Reading a nanobody interface on a bacterial stress protein

The target is a stress protein from Pseudomonadota, possibly a single domain of it, and the binder is a nanobody.

Target sequence: MLQHYVFIKYQDHTPADHIDTFIEKMQALKDRIEEIKTLHIGRDELKEARSWDLILDMQFASIEDLRRYQVHPEHQAIMAFNDPHVADVGAIDFGQ

Starting nanobody: EVQLVESGGGLVQAGGSLRLSCVASGINADLYHAAWYRQPPGNERDWVATIIGDIIGYADSVKGRFTVSRDNAKNTLYLQMNSLEPEDTATYYCWDRFRRIWGQGTLVTVSS

This is the structural model for those sequences.
Amino acid sequence: MLQHYVFIKYQDHTPADHIDTFIEKMQALKDRIEEIKTLHIGRDELKEARSWDLILDMQFASIEDLRRYQVHPEHQAIMAFNDPHVADVGAIDFGQ
Amino acid sequence: EVQLVESGGGLVQAGGSLRLSCVASGINADLYHAAWYRQPPGNERDWVATIIGDIIGYADSVKGRFTVSRDNAKNTLYLQMNSLEPEDTATYYCWDRFRRIWGQGTLVTVSS
């Protein structure tokens, strides 16, 4: 089992509903891409100088399955929607 | 700093073929997670294909006609485009997902 964490920081002036729409698109993706074993999305509540804005918490059966998810056309469409508003991305991947 | 430079664009007749190159240069330059996008005249950029390691995904509009490959020794990503159609006319861009950098683009014009 592979644990996949992604941390997202959005640019200043990102529309308030953009992040909501991204979350909805990602939640819908869970049902369309079988490689996604689990998906949990968290929004930061503390809003401190060191805080990120959003976390994606995902599990996959393997690194190969993560890569199949990453190249999937529906995931790529969501990335094209989200990427223009992203300021920074962090990621950690490890086996469980 | 990593830079991406595309080349190989040009004018080609419908039904023809063309191979694009994207060369990555700089400290720790690689194309492990990279993509091709294209921007038709007067339109937004469209996703074409993504490579991550040995796994490759394609947009439906190019599947079966375009092939992505990577030469790690040269830090070069290729896009082999076959059976070109006028609708493939666009500026083609290389994208490094991890570093979030674009190349400058190379223009492909497919004449009928």

The site is mostly helical, running from the target's R67 to D83, with V86 in a loop and V89 in a strand. Numbering is sequential along each chain rather than by an antibody scheme. Nothing here is measured in a lab: both structures and effects are computed. Each design is compared with the template, the best design so far, and every change is in the binder.

At the start, the binder's framework W47 and CDR2 T50 hydrogen-bond to target Q76. Its I52 and I55, also in CDR2, lie against target R67 and V71, while R97 and R100 in CDR3 form salt bridges with target D83.

What is your best estimate of whether I55V with G57M strengthens, weakens or preserves binding?

Prediction: Weakens it greatly, by this estimate. In CDR2, I55 rests on target R67 and V71, and G57 only grazes V71. Valine shortens one side chain while methionine adds bulk nearby. The variant cannot be placed reliably, and neither change can be singled out.

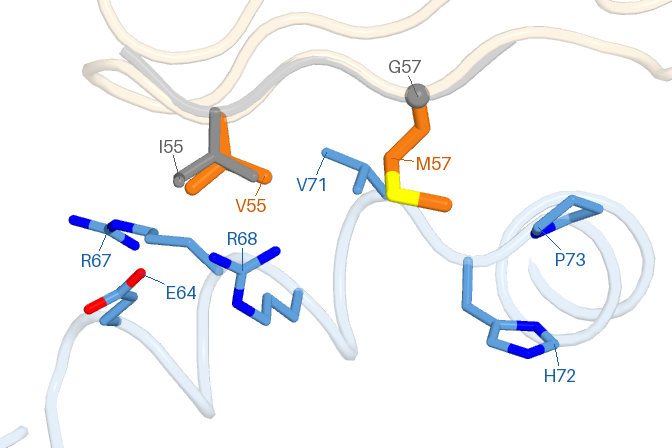
I55V and G57M laid onto the earlier pose near target R67, R68, V71 and P73, with old side chains gray, new ones orange and target residues blue. The close-ups each come from a single predicted structure, whose polar contacts are dashed; the discussion ignores those that don't recur across predictions.

Does the I52L variant gain or lose affinity for the target?

Prediction: It loses affinity. I52 nestles against target R67, Q70 and V71, whereas the leucine variant has no dependable binding position. The side chains are equal in size, so the location of the branch probably matters.

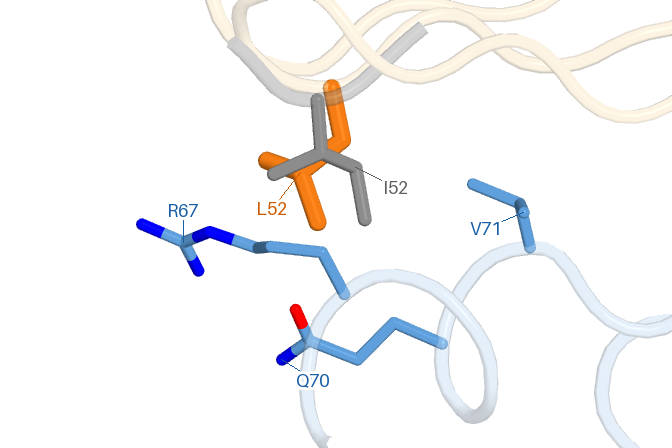
I52L beside target R67, Q70 and V71.

Say we engineer R100F into the binder. Gain, loss or no real change?

Prediction: Loss. In CDR3, R100 pairs with target D83, hydrogen-bonds to its backbone and touches V86. Phenylalanine offers neither charge nor a side-chain hydrogen bond, which may be why its placement is uncertain.

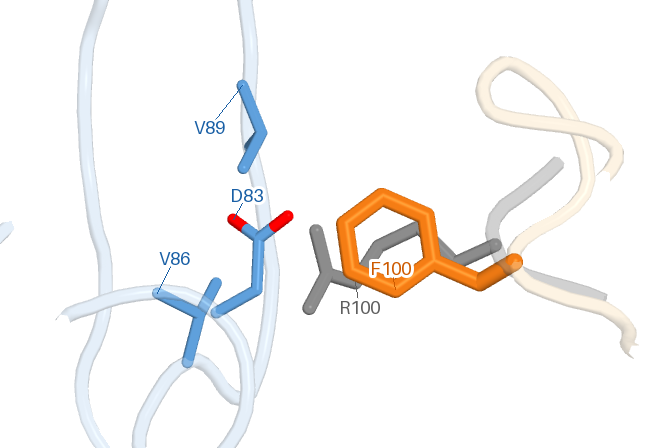
R100F with target D83, V86 and V89.

How would I55L change the interaction with the target?

Prediction: It likely wouldn't change its strength. Leucine keeps target R67 but trades V71 for R68. Elsewhere, the binder's framework Y37 meets target A80, while T50 leaves V71. These exchanges seem to cancel, and the template stays as it is.

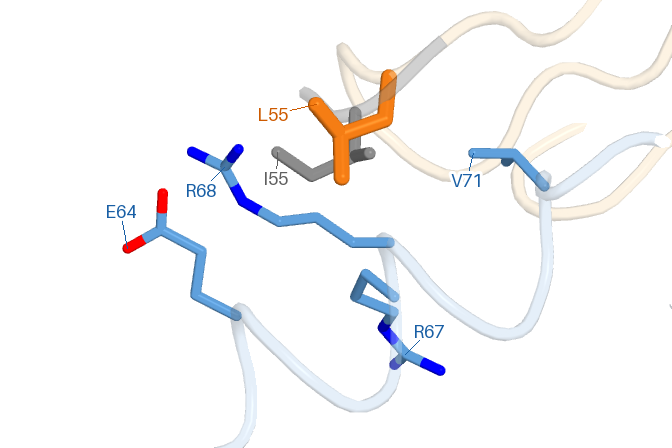
I55L near target E64, R67, R68 and V71.

Is H33Y together with I55L likely to harm binding?

Prediction: No, likely beneficial. In CDR1, H33 hardly reaches target Q70, but the longer tyrosine lies against it and hydrogen-bonds to Q76. L55 adds target R68 to R67 and V71, and the binder's Y37 again meets A80. Since I55L alone is neutral, tyrosine probably supplies the gain, perhaps with leucine's help. Both changes enter the template.

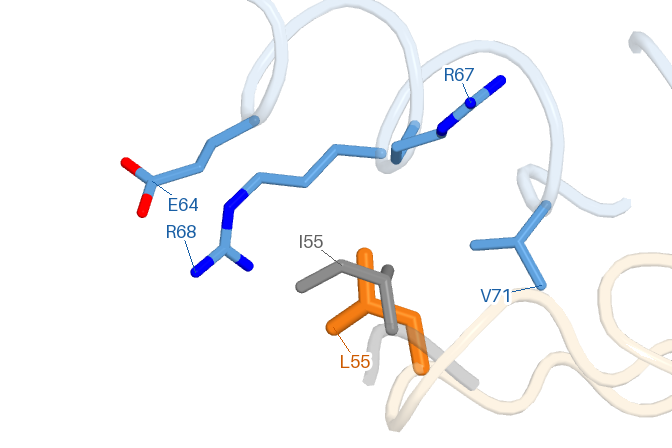
The I55L change of this pair, with target E64, R67, R68 and V71.

May I ask whether R100K is bad news for binding?

Prediction: Yes, very bad news. In this template, R100 touches target V86 and hydrogen-bonds to its backbone. Lysine keeps the charge, yet the complex becomes uncertain. Arginine's longer reach and broad, flat tip may count for more than charge alone.

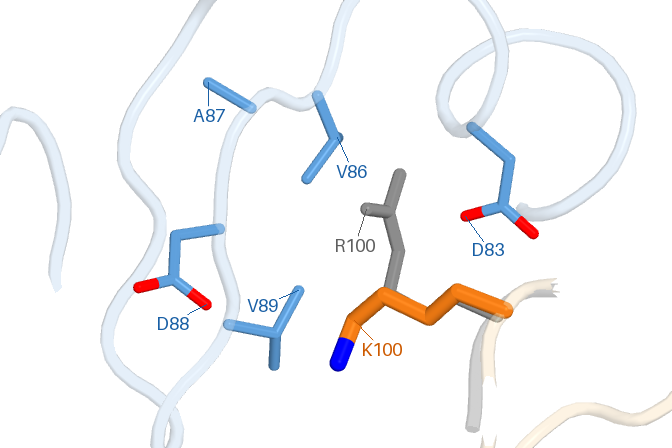
R100K near target D83, V86 and V89.

By your estimate, does I52G strengthen, weaken or preserve binding?

Prediction: Weakens it greatly. Isoleucine covers target R67, Q70 and V71, but glycine retains only a faint touch on V71. Removing the side chain presumably leaves a gap in the hydrophobic packing.

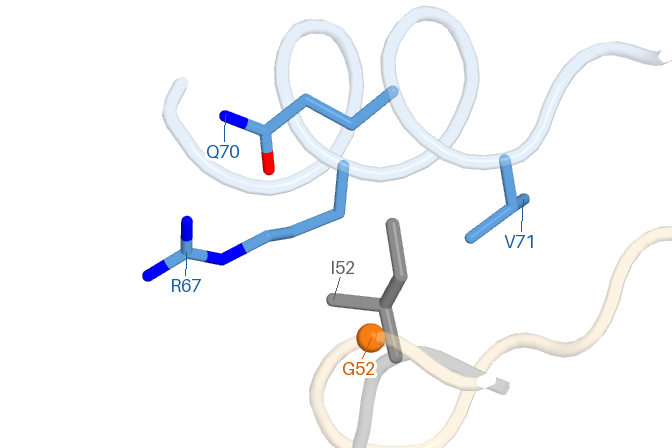
I52G beside target R67, Q70 and V71.

Tell me whether the variant with Y32F and Y33K gains or loses affinity.

Prediction: It loses affinity. CDR1 position 32 just brushes target R67 with either ring. K33 gives up tyrosine's contacts with target Q70 and Q76 and brings a positive charge close to R67. Repulsion is plausible, though this design does not separate the changes.

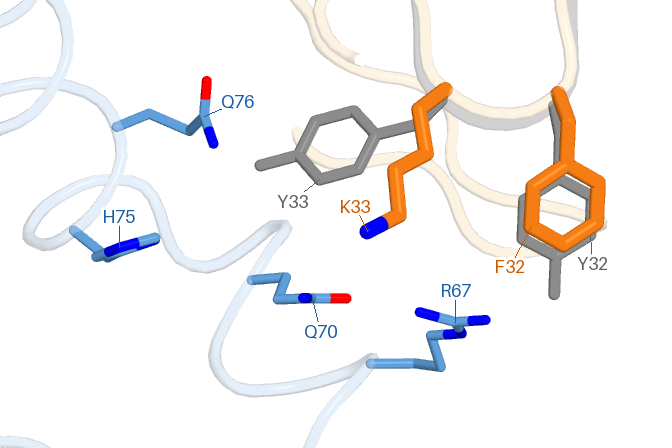
Y32F and Y33K with target R67, Q70, H75 and Q76.

Suppose we introduce A34V. Gain, loss or no real change?

Prediction: Gain. Neither alanine nor valine at this CDR1 position makes lasting contact with the target. The binder's nearby Y32, however, now lies against target R67 and hydrogen-bonds to it. Valine may act indirectly, by bracing the loop. A34V joins the template.

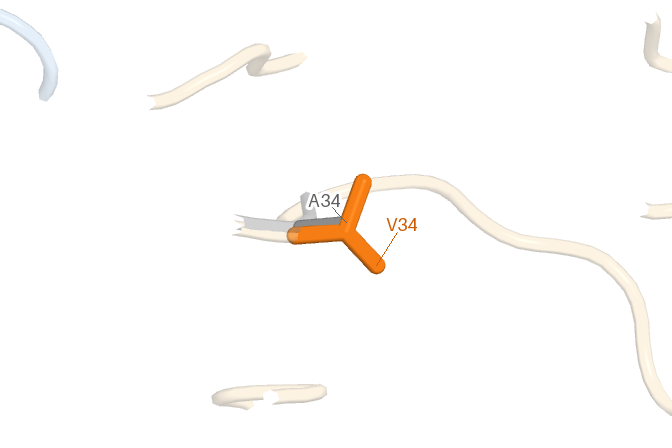
A34V, with no target residue close enough to be drawn.

How would Y32H affect the interaction?

Prediction: It would weaken it greatly. Histidine still hydrogen-bonds to target R67 but no longer lies against it, and the binder's T50 loses target V71. The broader tyrosine ring appears to provide support that a hydrogen bond alone cannot.

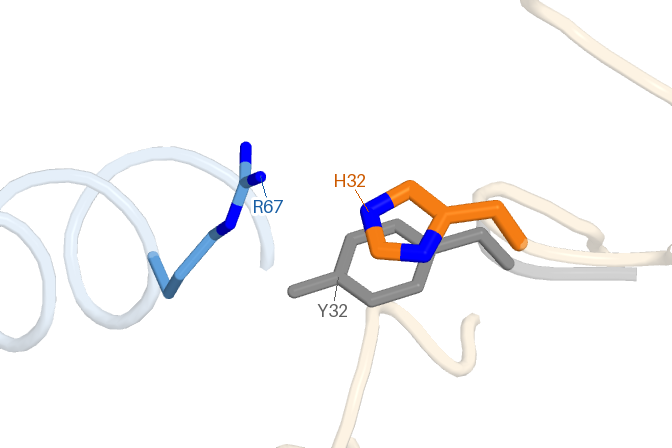
Y32H beside target R67.

Is combining Y32W and R100N likely to be harmful?

Prediction: Yes, likely very harmful. Y32 holds target R67 and R100 holds target V86, each through packing and hydrogen bonding. With a bulkier ring at 32 and a short, neutral side chain at 100, no reliable arrangement emerges. Either change, or both, could be responsible.

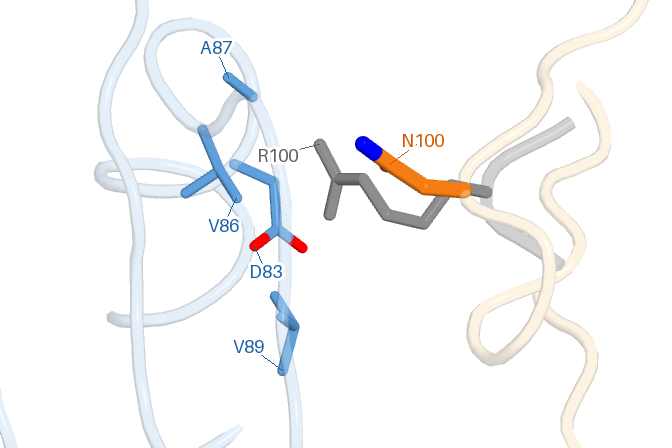
The R100N change of this pair, near target D83, V86 and V89.

Would I52L be bad news for binding in the current template?

Prediction: Yes, it's bad news. Isoleucine here contacts target Q70 and V71, while leucine contacts R67 and Q70. The binder's Y32 also loses its hold on R67, and Y33 stops resting on Q70. Leucine's shape seems to unsettle the neighboring CDR1 contacts.

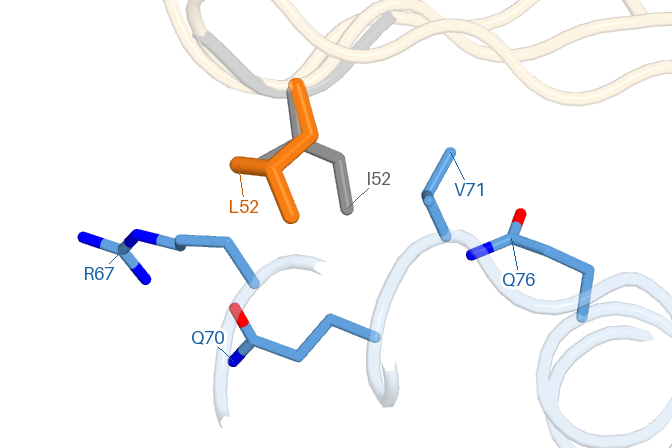
I52L with target R67, Q70, V71 and Q76.

Could you estimate whether I52P with R97Y strengthens, weakens or preserves binding?

Prediction: Weakens it greatly, by this estimate. P52 keeps target Q70 and V71 and adds R67, including a backbone hydrogen bond. Y97 retains target M79 and bonds to Q76, but forfeits the salt bridge with D83. The binder's Y33 also loses its bond to Q76, and T50 leaves V71. The new contacts apparently fail to compensate, though each change's share is unknown.

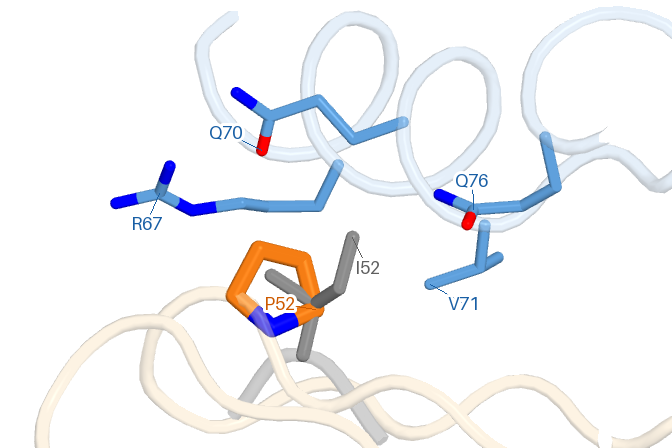
The I52P change of this pair, with target R67, Q70, V71 and Q76.

Does the Y33D variant gain or lose affinity?

Prediction: It loses a great deal of affinity. Tyrosine spans target Q70 and Q76, whereas aspartate makes no persistent contact, and the binder's T50 slips off target V71. Aspartate is probably too short and polar to replace the ring.

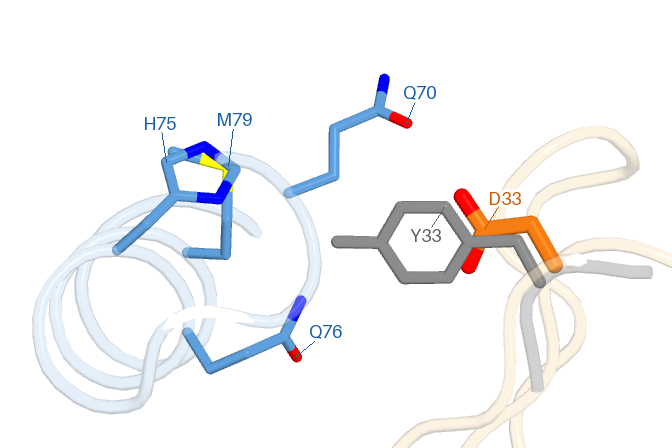
Y33D near target Q70, H75, Q76 and M79.

Say we make Y33F. Gain, loss or no real change?

Prediction: A large loss. Phenylalanine still rests on target Q70 but cannot hydrogen-bond to Q76. The binder's Y32 also loses its bond to target R67, although R100 picks up V89. Since only the hydroxyl is removed, that group appears central to tyrosine's role.

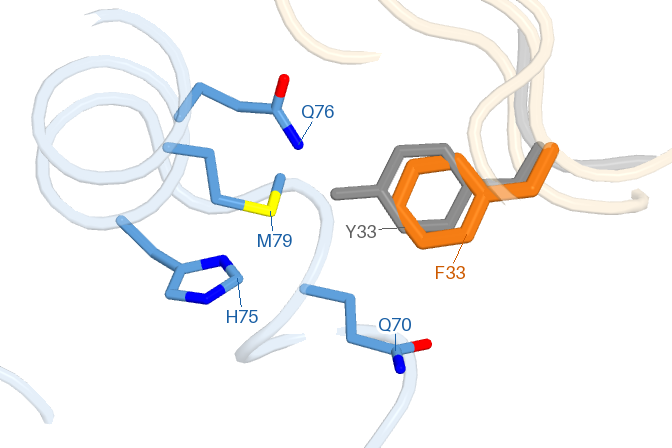
Y33F beside target Q70, H75, Q76 and M79.

How would Y33K on its own change the interaction?

Prediction: It would weaken it greatly. Tyrosine's contacts with target Q70 and Q76 give way to a complex too uncertain to interpret. A flexible, charged chain seems a poor substitute for a rigid ring that positions a hydroxyl.

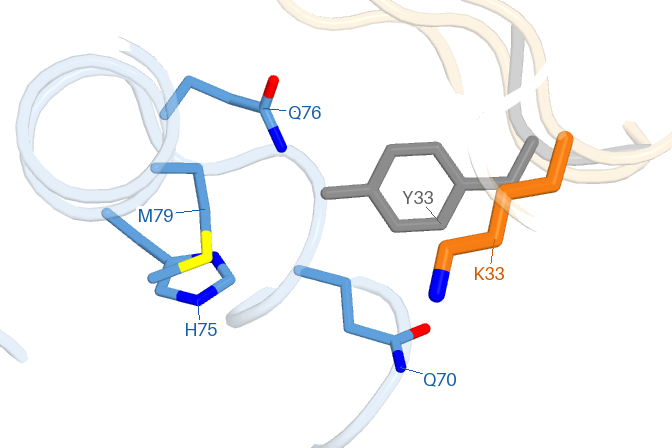
Y33K with target Q70, H75, Q76 and M79.

Is G57S likely to be harmful to binding?

Prediction: No, likely beneficial. Where glycine only skims target V71, serine fits against V71 and P73 and hydrogen-bonds to the V71 backbone. The binder's T50 loses V71, but the small polar side chain appears to more than make up for it. G57S enters the template.

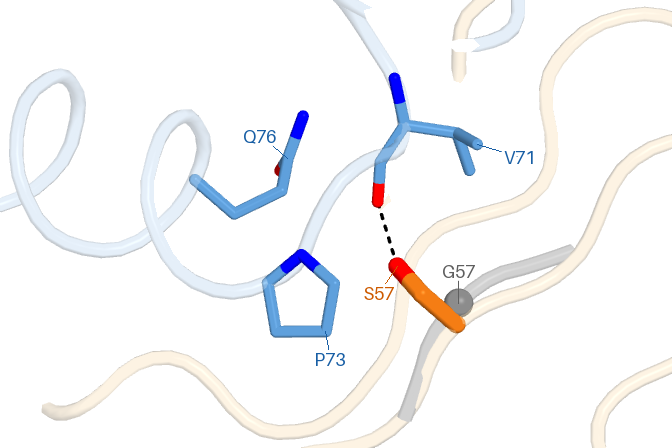
G57S near target V71, P73 and Q76.

If you don't mind my asking, is Y33H with L55V bad news for binding?

Prediction: Yes, very bad news. Y33 engages target Q70 and Q76, and L55 covers target R67, R68 and V71. Both replacements are shorter, and the variant has no trustworthy placement. Lost reach is a likely reason, at one position or both.

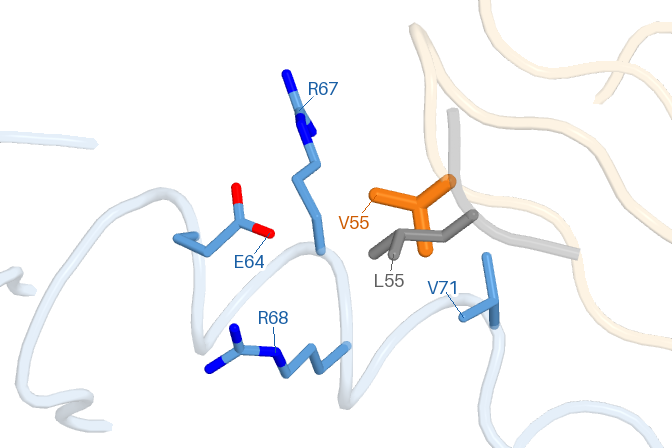
The L55V change of this pair, near target E64, R67, R68 and V71.

What is your estimate for L55I: does it strengthen, weaken or preserve binding?

Prediction: Weakens it greatly. Isoleucine keeps target R67 and V71 but misses R68, and the binder's S57 loses target P73. The opposite swap is neutral in the starting design, so leucine's value seems to depend on its surroundings, possibly including S57.

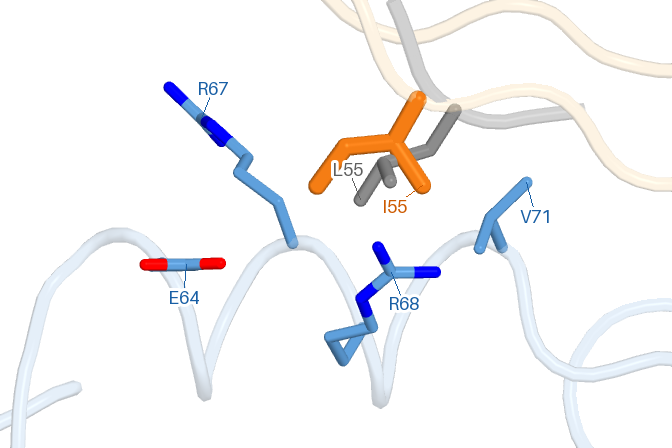
L55I with target E64, R67, R68 and V71.

The best design overall carries H33Y, A34V, I55L and G57S. Its interface is modelled with confidence, and its predicted binding is far better than that of the start.

Final nanobody: EVQLVESGGGLVQAGGSLRLSCVASGINADLYYVAWYRQPPGNERDWVATIIGDLISYADSVKGRFTVSRDNAKNTLYLQMNSLEPEDTATYYCWDRFRRIWGQGTLVTVSS

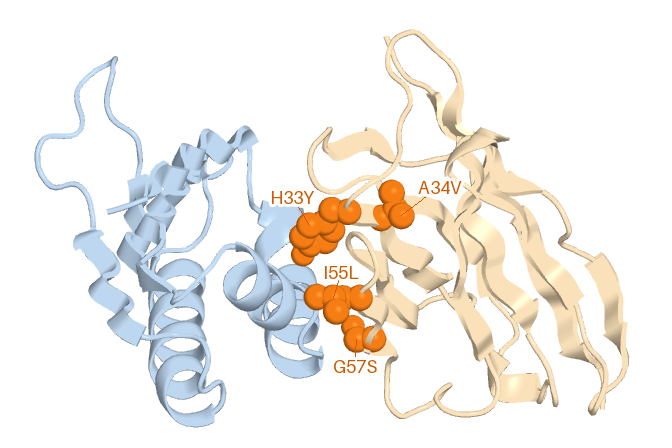
The final complex, with the target pale blue, the binder pale orange and side chains that differ from the start as orange spheres.

For this target, the predictions favor close packing from R67 to V71, secured by hydrogen bonds. In the binder's CDR1, they favor tyrosine at 32 against target R67, tyrosine at 33 linking target Q70 and Q76, and valine at 34, apparently as indirect support. In CDR2, they favor isoleucine at 52 on target Q70 and V71, leucine at 55 reaching target R68, and serine at 57 bonding to the target's V71 backbone.

The binder's W47 and T50 also bond to target Q76, and its Y37 meets A80, though these positions are untested. In CDR3, R97 pairs with target D83 but is never changed alone, and arginine is favored at 100, where it finally rests on target V86 and V89.

The predictions argue against losing the ring or hydroxyl at binder position 33, placing a charge there, shrinking the ring at 32, or removing the side chain at 52. They also caution against seemingly mild swaps: I52L, R100K and, in the final setting, L55I all lower predicted binding.